Q: The feature that stands out on this target is a phenylalanine on a loop. The target is a methyltransferase from Candidatus Woesearchaeota archaeon, and the binder is a 65-residue minibinder.
Target sequence: MMEIYHPREDSYLLEKYVKKHAKGICLDMGTGSGIQAKAAASSKKVVKVFALDINRQAVGHCREIRNKKIICLKSDLFMVFRGNRDYRDLKFDTIIFNPPYLPEEKKDKDIALDGGEKGYELIQKFLNQAKFYMKPRTIILLVFSSFTGRDKVNQYLLKKGFRFREMEKAHIFFEDIYCYKIMQK
Starting binder sequence: MIEEIIKTLKKIVKTSKTPEEFELRAGRYLSRRLRRFPPGEEKPLKKVLLFIFLEALEEFKKLRR
Which phenylalanine is it, and what meets it?

A: It is the target's Phe173. In the starting model, the binder's Leu34, Lys46 and Leu49 pack against it, and the target's Phe147 and Phe174 add more nonpolar surface. Charge matters too: the binder's Arg35 forms salt bridges with target Asp10 and Glu175, and Lys46 forms one with target Glu9. Nobody has measured binding here; the poses and the outcomes alike come from a structure prediction model.

Q: The first step makes three swaps: Ser31 to Trp on helix 2, Pro39 to Arg in the loop and Glu42 to Asp on helix 3. What is the net effect on binding?

A: A large net loss, as predicted, so the starting design remains the working design. Ser31 only grazes target Phe147, Phe173, Phe174 and Glu175, Pro39 packs on His6 and Arg8, and Glu42 pairs with Arg8. The model finds no pose it trusts for the variant, so the new contacts are unknown. Tryptophan's bulk may be too much where serine sat, but the three swaps can't be separated.

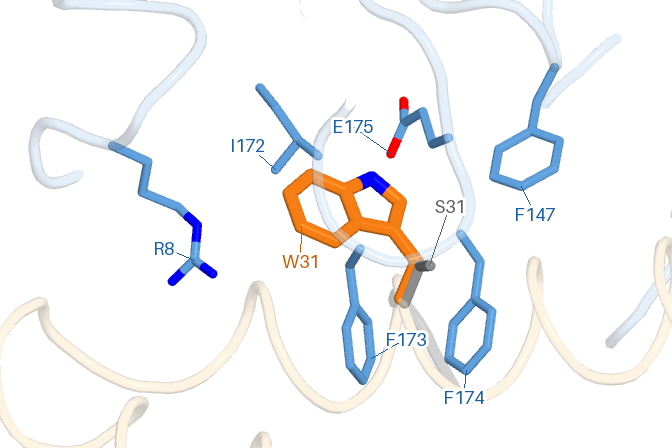
Ser31 to Trp in close-up, with the old side chain in gray, the new one in orange and target residues including Phe147, Phe173 and Phe174 in blue. The close-ups each come from a single predicted structure, whose polar contacts are dashed; the text follows the consensus of the predictions, so the two can differ.

Q: Next, Arg32 to Lys and Arg36 to Leu on helix 2, with Leu49 to Lys on helix 3. Any binding penalty?

A: Yes, a large one is predicted, and none of the three is kept. Arg32 packs on target Leu102, Arg36 makes a salt bridge with Asp108, and Leu49 packs on Phe173. Again no reliable pose emerges. One plausible cost is at position 36, since leucine has no charge to offer Asp108.

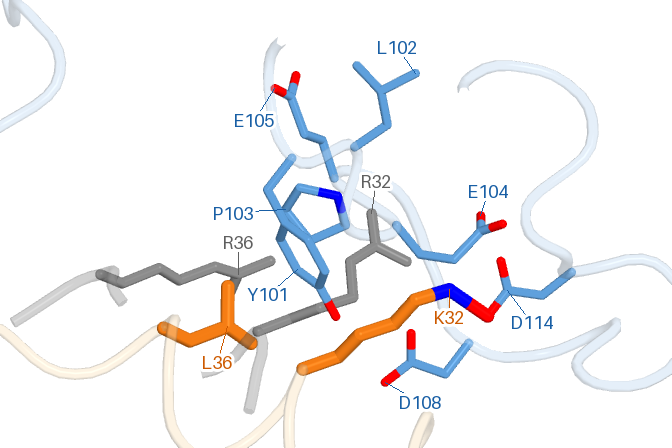
Arg32 to Lys and Arg36 to Leu, near target Leu102 and Asp108.

Q: Now Arg28 to Phe, Leu30 to Met and Arg32 to His on helix 2, plus Leu49 to Ile on helix 3. Is the variant predicted to improve on the working design?

A: No, it comes out roughly equal, and the working design stays as it was. The pose shifts. Phe28 spreads from target Phe147 onto Tyr101, Ile111, Asp114, Gly115 and Gly116, while His32 trades Leu102 for Tyr101 and Ile111. Met30 still packs on Phe174, but Ile49 loses Phe173 and the unchanged Lys46 loses its salt bridge with Glu9. The new nonpolar contact probably offsets the lost charge pairing.

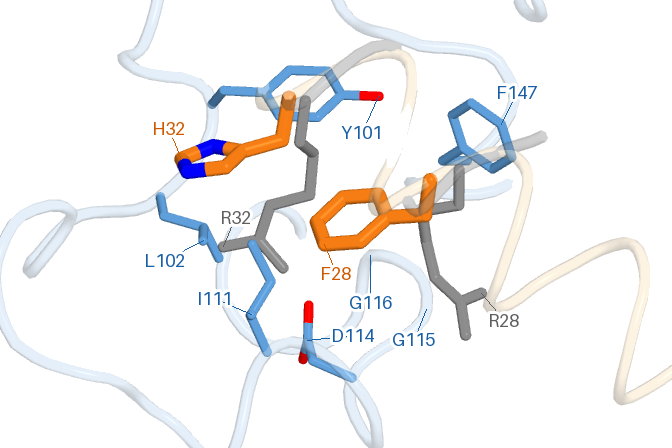
Arg28 to Phe and Arg32 to His, beside target Tyr101, Ile111 and Phe147.

Q: Ser31 to Val on helix 2 and Lys46 to Arg on helix 3. Does this pair leave binding unchanged?

A: Yes, about unchanged by the prediction, and neither swap is carried forward. Val31 packs properly on target Phe147, Phe173, Phe174 and Glu175, where serine made only slight contact. Arg46 does what Lys46 did: it pairs with Glu9 and packs on Phe173. The contacts don't show why the fuller packing at 31 brings no gain.

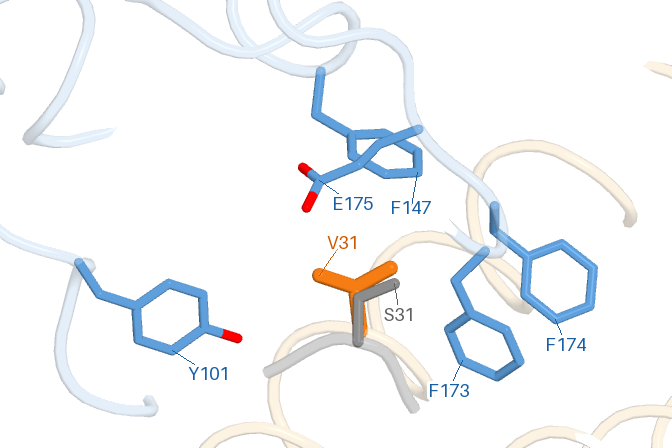
Ser31 to Val, facing target Phe147, Phe173 and Phe174.

Q: Three swaps on helix 2: Arg28 to Leu, Arg35 to Tyr and Arg36 to Tyr. What is the net effect?

A: A large predicted loss, so all three arginines stay. Arg28 packs on target Phe147 and Arg36 pairs with Asp108. Arg35 does more: it hydrogen-bonds to Tyr5, pairs with Asp10 and Glu175, and packs on Tyr101. The variant's pose can't be trusted, but tyrosine carries no positive charge for those two acids, which is a likely part of the cost.

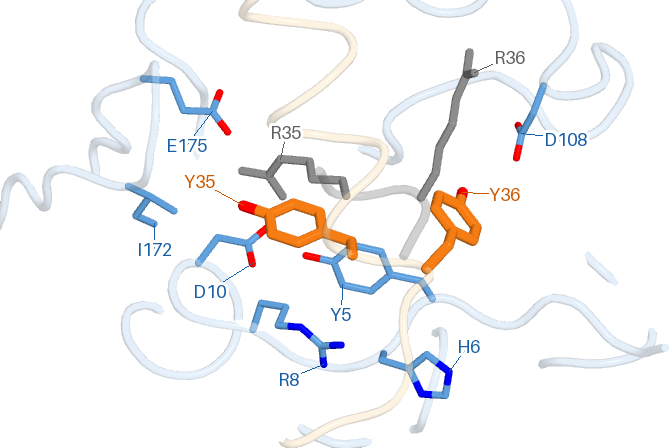
Arg35 to Tyr and Arg36 to Tyr, near target Asp10, Asp108 and Glu175.

Q: Leu34 to Phe and Arg36 to Met on helix 2, and Phe53 to Leu on helix 3. Any penalty?

A: Yes, a large one by the model's reckoning, and the working design is unchanged. Leu34 packs on target Phe173, Phe53 on Phe174, and Arg36 pairs with Asp108. With no dependable pose, blame can't be shared out. Methionine's lack of charge next to Asp108 may contribute.

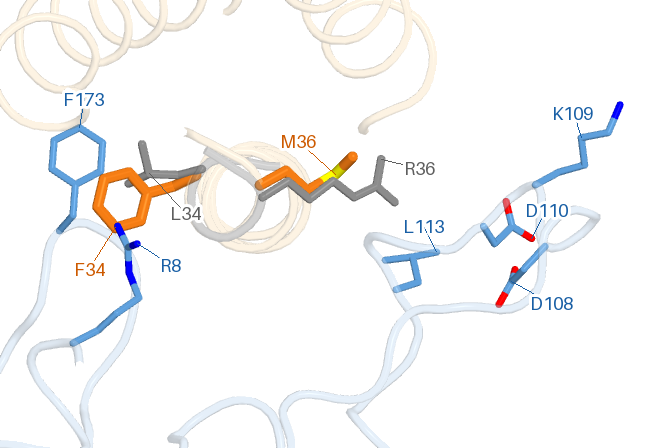
Leu34 to Phe and Arg36 to Met, near target Phe173 and Asp108.

Q: Gly27 to Ile and Arg36 to Asn, both on helix 2. Is this predicted to be an improvement?

A: No, it is a large step backward, and both swaps are dropped. Gly27 lightly touches target Phe147 and Phe174, and Arg36 holds its salt bridge with Asp108. The variant has no credible pose. Asparagine is polar but uncharged, so it can't replace that salt bridge, though isoleucine could equally be at fault.

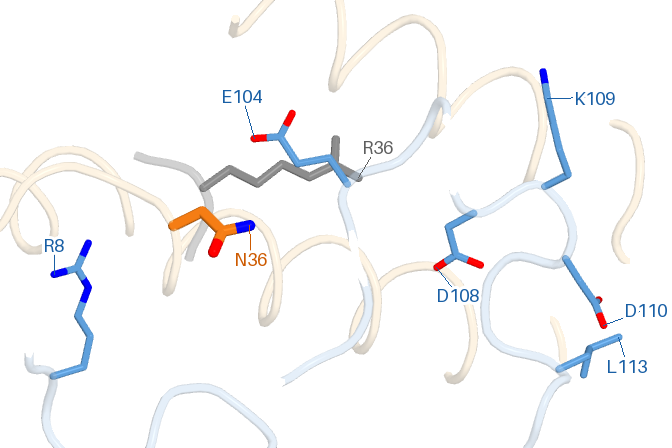
Arg36 to Asn, with target Asp108 and Lys109 among the residues drawn.

Q: Thr8 to Asp on helix 1, Gly27 to Pro and Arg32 to Tyr on helix 2, and Leu50 to Glu on helix 3. Does binding stay the same?

A: No, it is predicted to go up, and all four swaps join the working design. Tyr32 packs on target Tyr101, Leu102 and Ala112, and its side chain hydrogen-bonds to the backbone of Asp108; the arginine packed on Leu102 alone. Pro27 packs on Phe147 and Phe174, Asp8 meets Lys109, and Glu50 packs on Phe173. Tyrosine's aromatic ring probably suits the patch around Tyr101, but no single swap earns the credit.

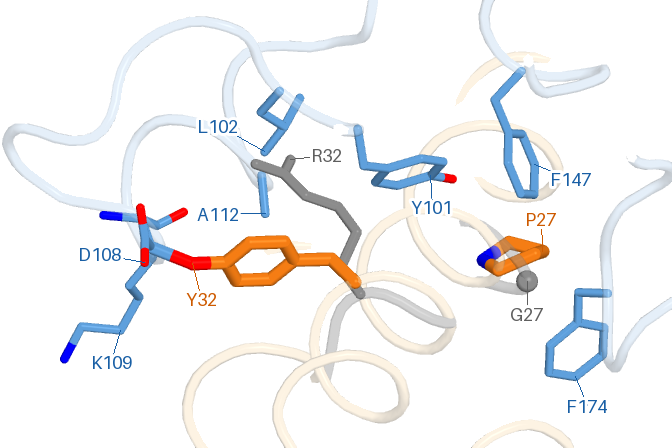
Gly27 to Pro and Arg32 to Tyr, with target Tyr101, Asp108 and Phe147 among the residues drawn.

Q: Arg33 to Tyr and Arg35 to Gln, both on helix 2. What is the net effect?

A: A large net loss is expected, so both arginines stay. Arg33 barely reaches target Lys109, while Arg35 still pairs with Asp10 and Glu175. No firm pose is found. Glutamine is neutral, so losing those salt bridges is the likelier cause.

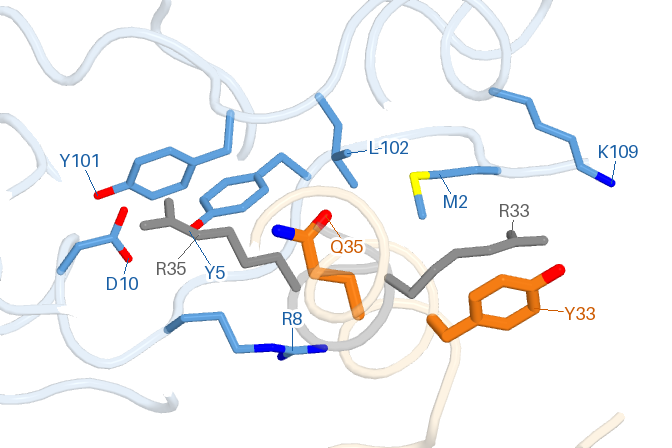
Arg33 to Tyr and Arg35 to Gln, near target Lys109 and Asp10.

Q: Leu34 to Asn on helix 2 and Lys46 to Arg on helix 3. Any penalty?

A: None; a large bonus is predicted, and both swaps are carried forward. Asn34 still packs on target Phe173, and its backbone now hydrogen-bonds to Arg8. Arg46 repeats lysine's salt bridge with Glu9 and its packing on Phe173. Arginine at 46 came out neutral earlier alongside Val31, which hints that Asn34 matters more here, but doesn't isolate it.

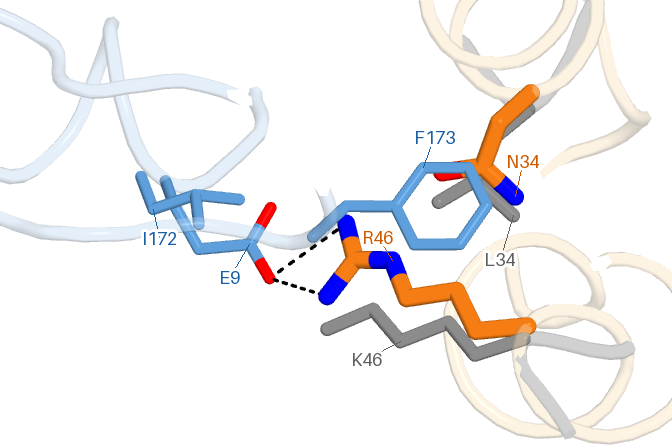
Leu34 to Asn and Lys46 to Arg, near target Glu9 and Phe173.

Q: Ile12 to His on helix 1, Tyr32 to Gln on helix 2, and Arg46 to Pro and Leu49 to Met on helix 3. Is the variant predicted to do better?

A: No, much worse, and nothing is kept. Ile12 packs on target Leu113, Tyr32 on Tyr101 and Leu102, and Leu49 on Phe173, while Arg46 pairs with Glu9. The pose is lost. Proline within a helix tends to disrupt it and has no charge for Glu9, so it is a prime suspect among four.

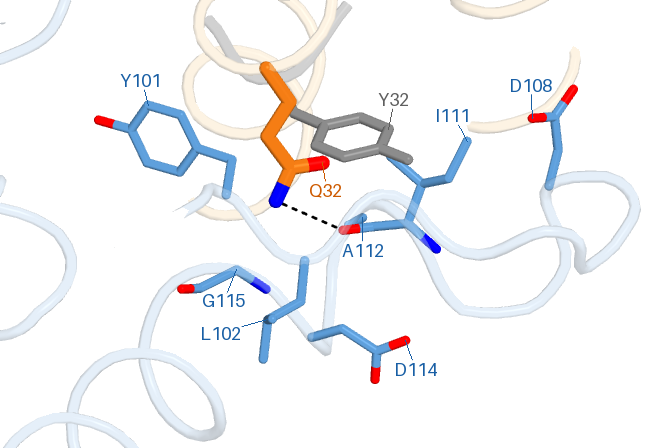
Tyr32 to Gln, near target Tyr101 and Leu102.

Q: Arg28 to Asn and Tyr32 to Phe on helix 2, with Arg46 to Lys on helix 3. Does binding hold steady?

A: No, it is predicted to fall sharply, so the working design stands. This pose is readable. Asn28 keeps target Phe147 and hydrogen-bonds to Tyr101, but loses Gly115. Phe32 keeps Tyr101 and swaps Leu102 for Leu113. Lys46 packs on Phe173 without the salt bridge to Glu9, and that missing charge pair may account for some of the fall.

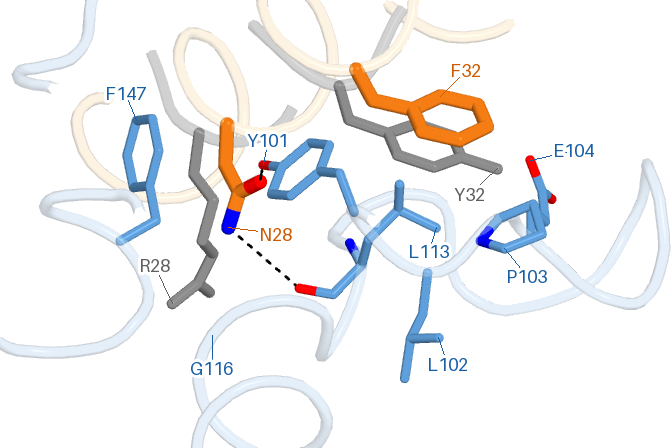
Arg28 to Asn and Tyr32 to Phe, near target Tyr101 and Phe147.

Q: Glu4 to Asp on helix 1, Tyr32 to Phe on helix 2, Pro39 to Glu in the loop and Arg46 to Asn on helix 3. What is the net effect?

A: A large predicted loss, and none is adopted. Position 4 touches nothing steadily either way. Phe32 holds target Leu102 but gives up Tyr101 for Ala112, Glu39 leaves His6 and only skims His61, and Asn46 keeps Phe173 but not Glu9. Asparagine's missing charge probably hurts, though the loop change may too.

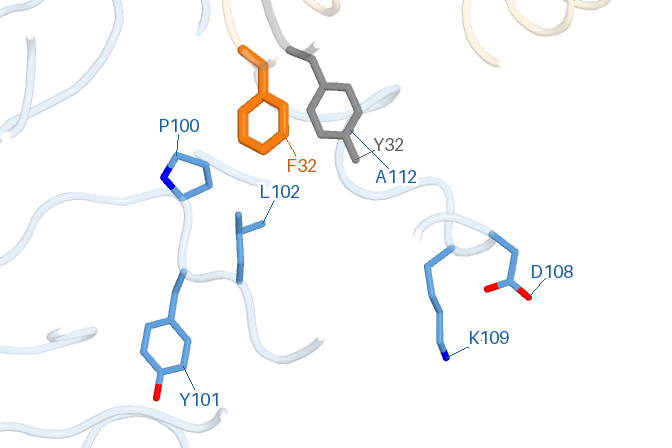
Tyr32 to Phe, near target Tyr101, Leu102 and Ala112.

Q: Arg35 to Gln on helix 2 and Arg46 to Asn on helix 3. Any penalty?

A: Yes, a large one is predicted, and both arginines remain. Arg35 pairs with target Asp10 and Glu175, Arg46 with Glu9. Two neutral side chains now face three acids, which may explain why no trustworthy pose survives.

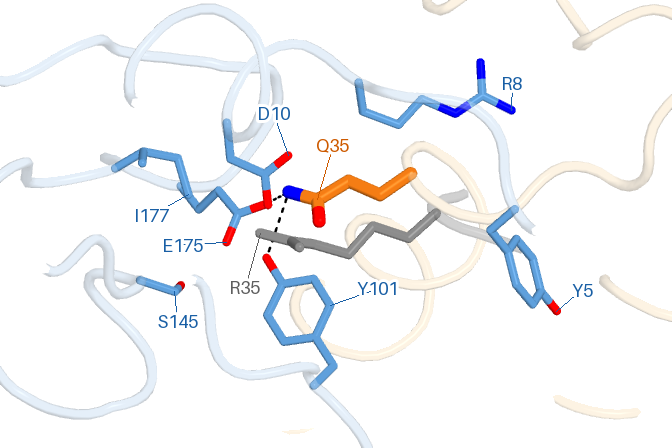
Arg35 to Gln, near target Asp10, Tyr101 and Glu175.

Q: Arg46 to Gln and Phe53 to Ala, both on helix 3. Is this an improvement in the predictions?

A: No, a large step backward, and neither is kept. Gln46 still packs on target Phe173 but loses the salt bridge with Glu9, and Ala53 loses Phe174 altogether. Alanine is probably too small to replace the phenylalanine ring; the two losses can't be weighed separately.

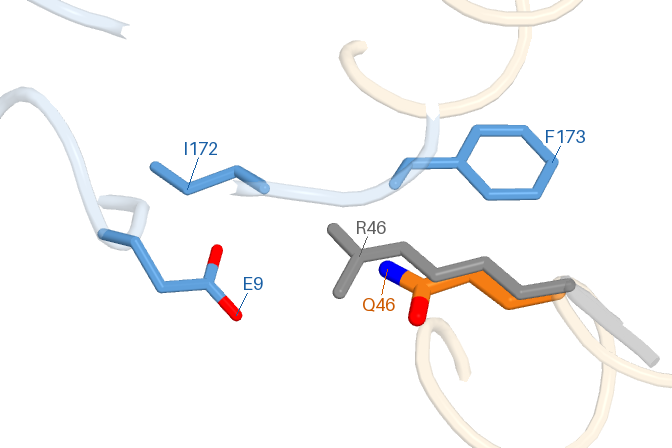
Arg46 to Gln, near target Glu9 and Phe173.

Q: Ser31 to Val on helix 2, Phe37 to Met in the loop and Glu42 to Asp on helix 3. Does binding stay level?

A: No, it is predicted to rise, and all three swaps enter the working design. Val31 packs on target Tyr101, Phe147, Phe173, Phe174 and Glu175, where serine barely made contact. Met37 keeps its backbone hydrogen bond to Arg8, and Asp42 keeps the salt bridge with Arg8. Valine's nonpolar side chain is the likeliest source of the gain, since the other two preserve what was there.

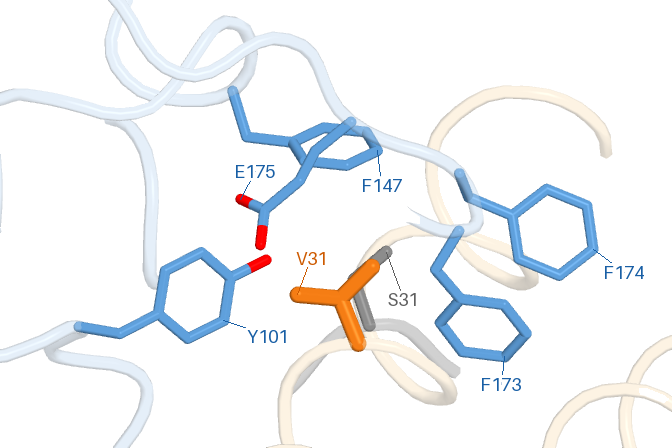
Ser31 to Val, beside target Tyr101, Phe147 and Phe174.

Q: Leu24 to Gln, Arg25 to Gln and Arg36 to Lys on helix 2, with Arg46 to Leu on helix 3. What is the net effect?

A: A large net loss by prediction, so all four are rejected. Gln24 merely brushes target Phe147, where leucine packed. Leu46 keeps Phe173 but loses Glu9, and the unchanged Leu30 and Val31 lose Phe174. Positions 25 and 36 make only slight contact before and after. A polar side chain at 24 and a neutral one at 46 both look costly.

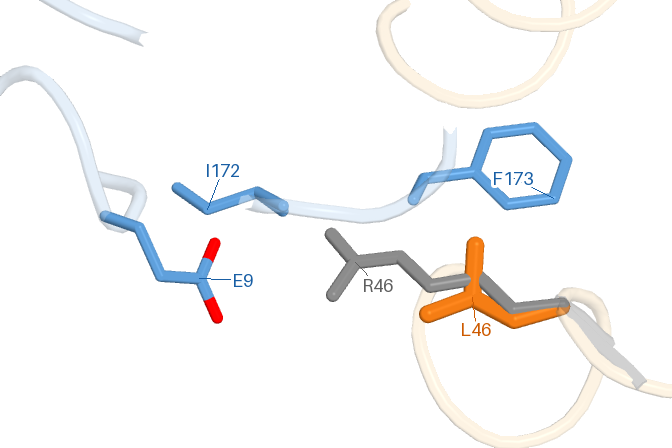
Arg46 to Leu, near target Glu9 and Phe173.

Q: Which design is best overall, then?

A: The one carrying the swaps from the three adopted steps, predicted to be far better than the start.
Final binder sequence: MIEEIIKDLKKIVKTSKTPEEFELRAPRYLVYRNRRMPPGEDKPLRKVLEFIFLEALEEFKKLRR

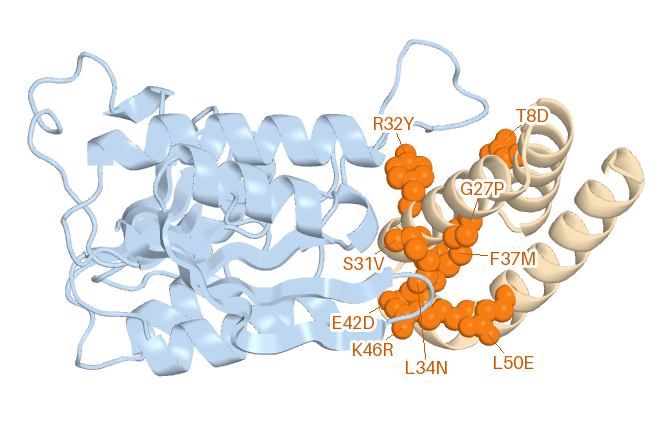
The whole final complex, with the target in pale blue, the binder in pale orange and the side chains that differ from the start as orange spheres.

Q: What does this target want from a binder?

A: The predictions favor nonpolar side chains against target Phe147, Phe173 and Phe174: leucine at 24, 30 and 49, valine at 31 and phenylalanine at 53. They favor arginine at 35 for Asp10 and Glu175; every replacement tried there fell far behind, though always in company. Position 46 wants a positive charge for Glu9. Lysine served at first but lost that contact in a later variant, so arginine looks safer. An acid at 42 suits Arg8, and tyrosine at 32 suits Tyr101. Asparagine at 34, proline at 27 and glutamate at 50 belong to favored combinations, without proof of their separate worth. Best avoided are neutral side chains at 35 or 46, and probably a polar one at 24, a truncated one at 53 and a charged one in place of Pro39.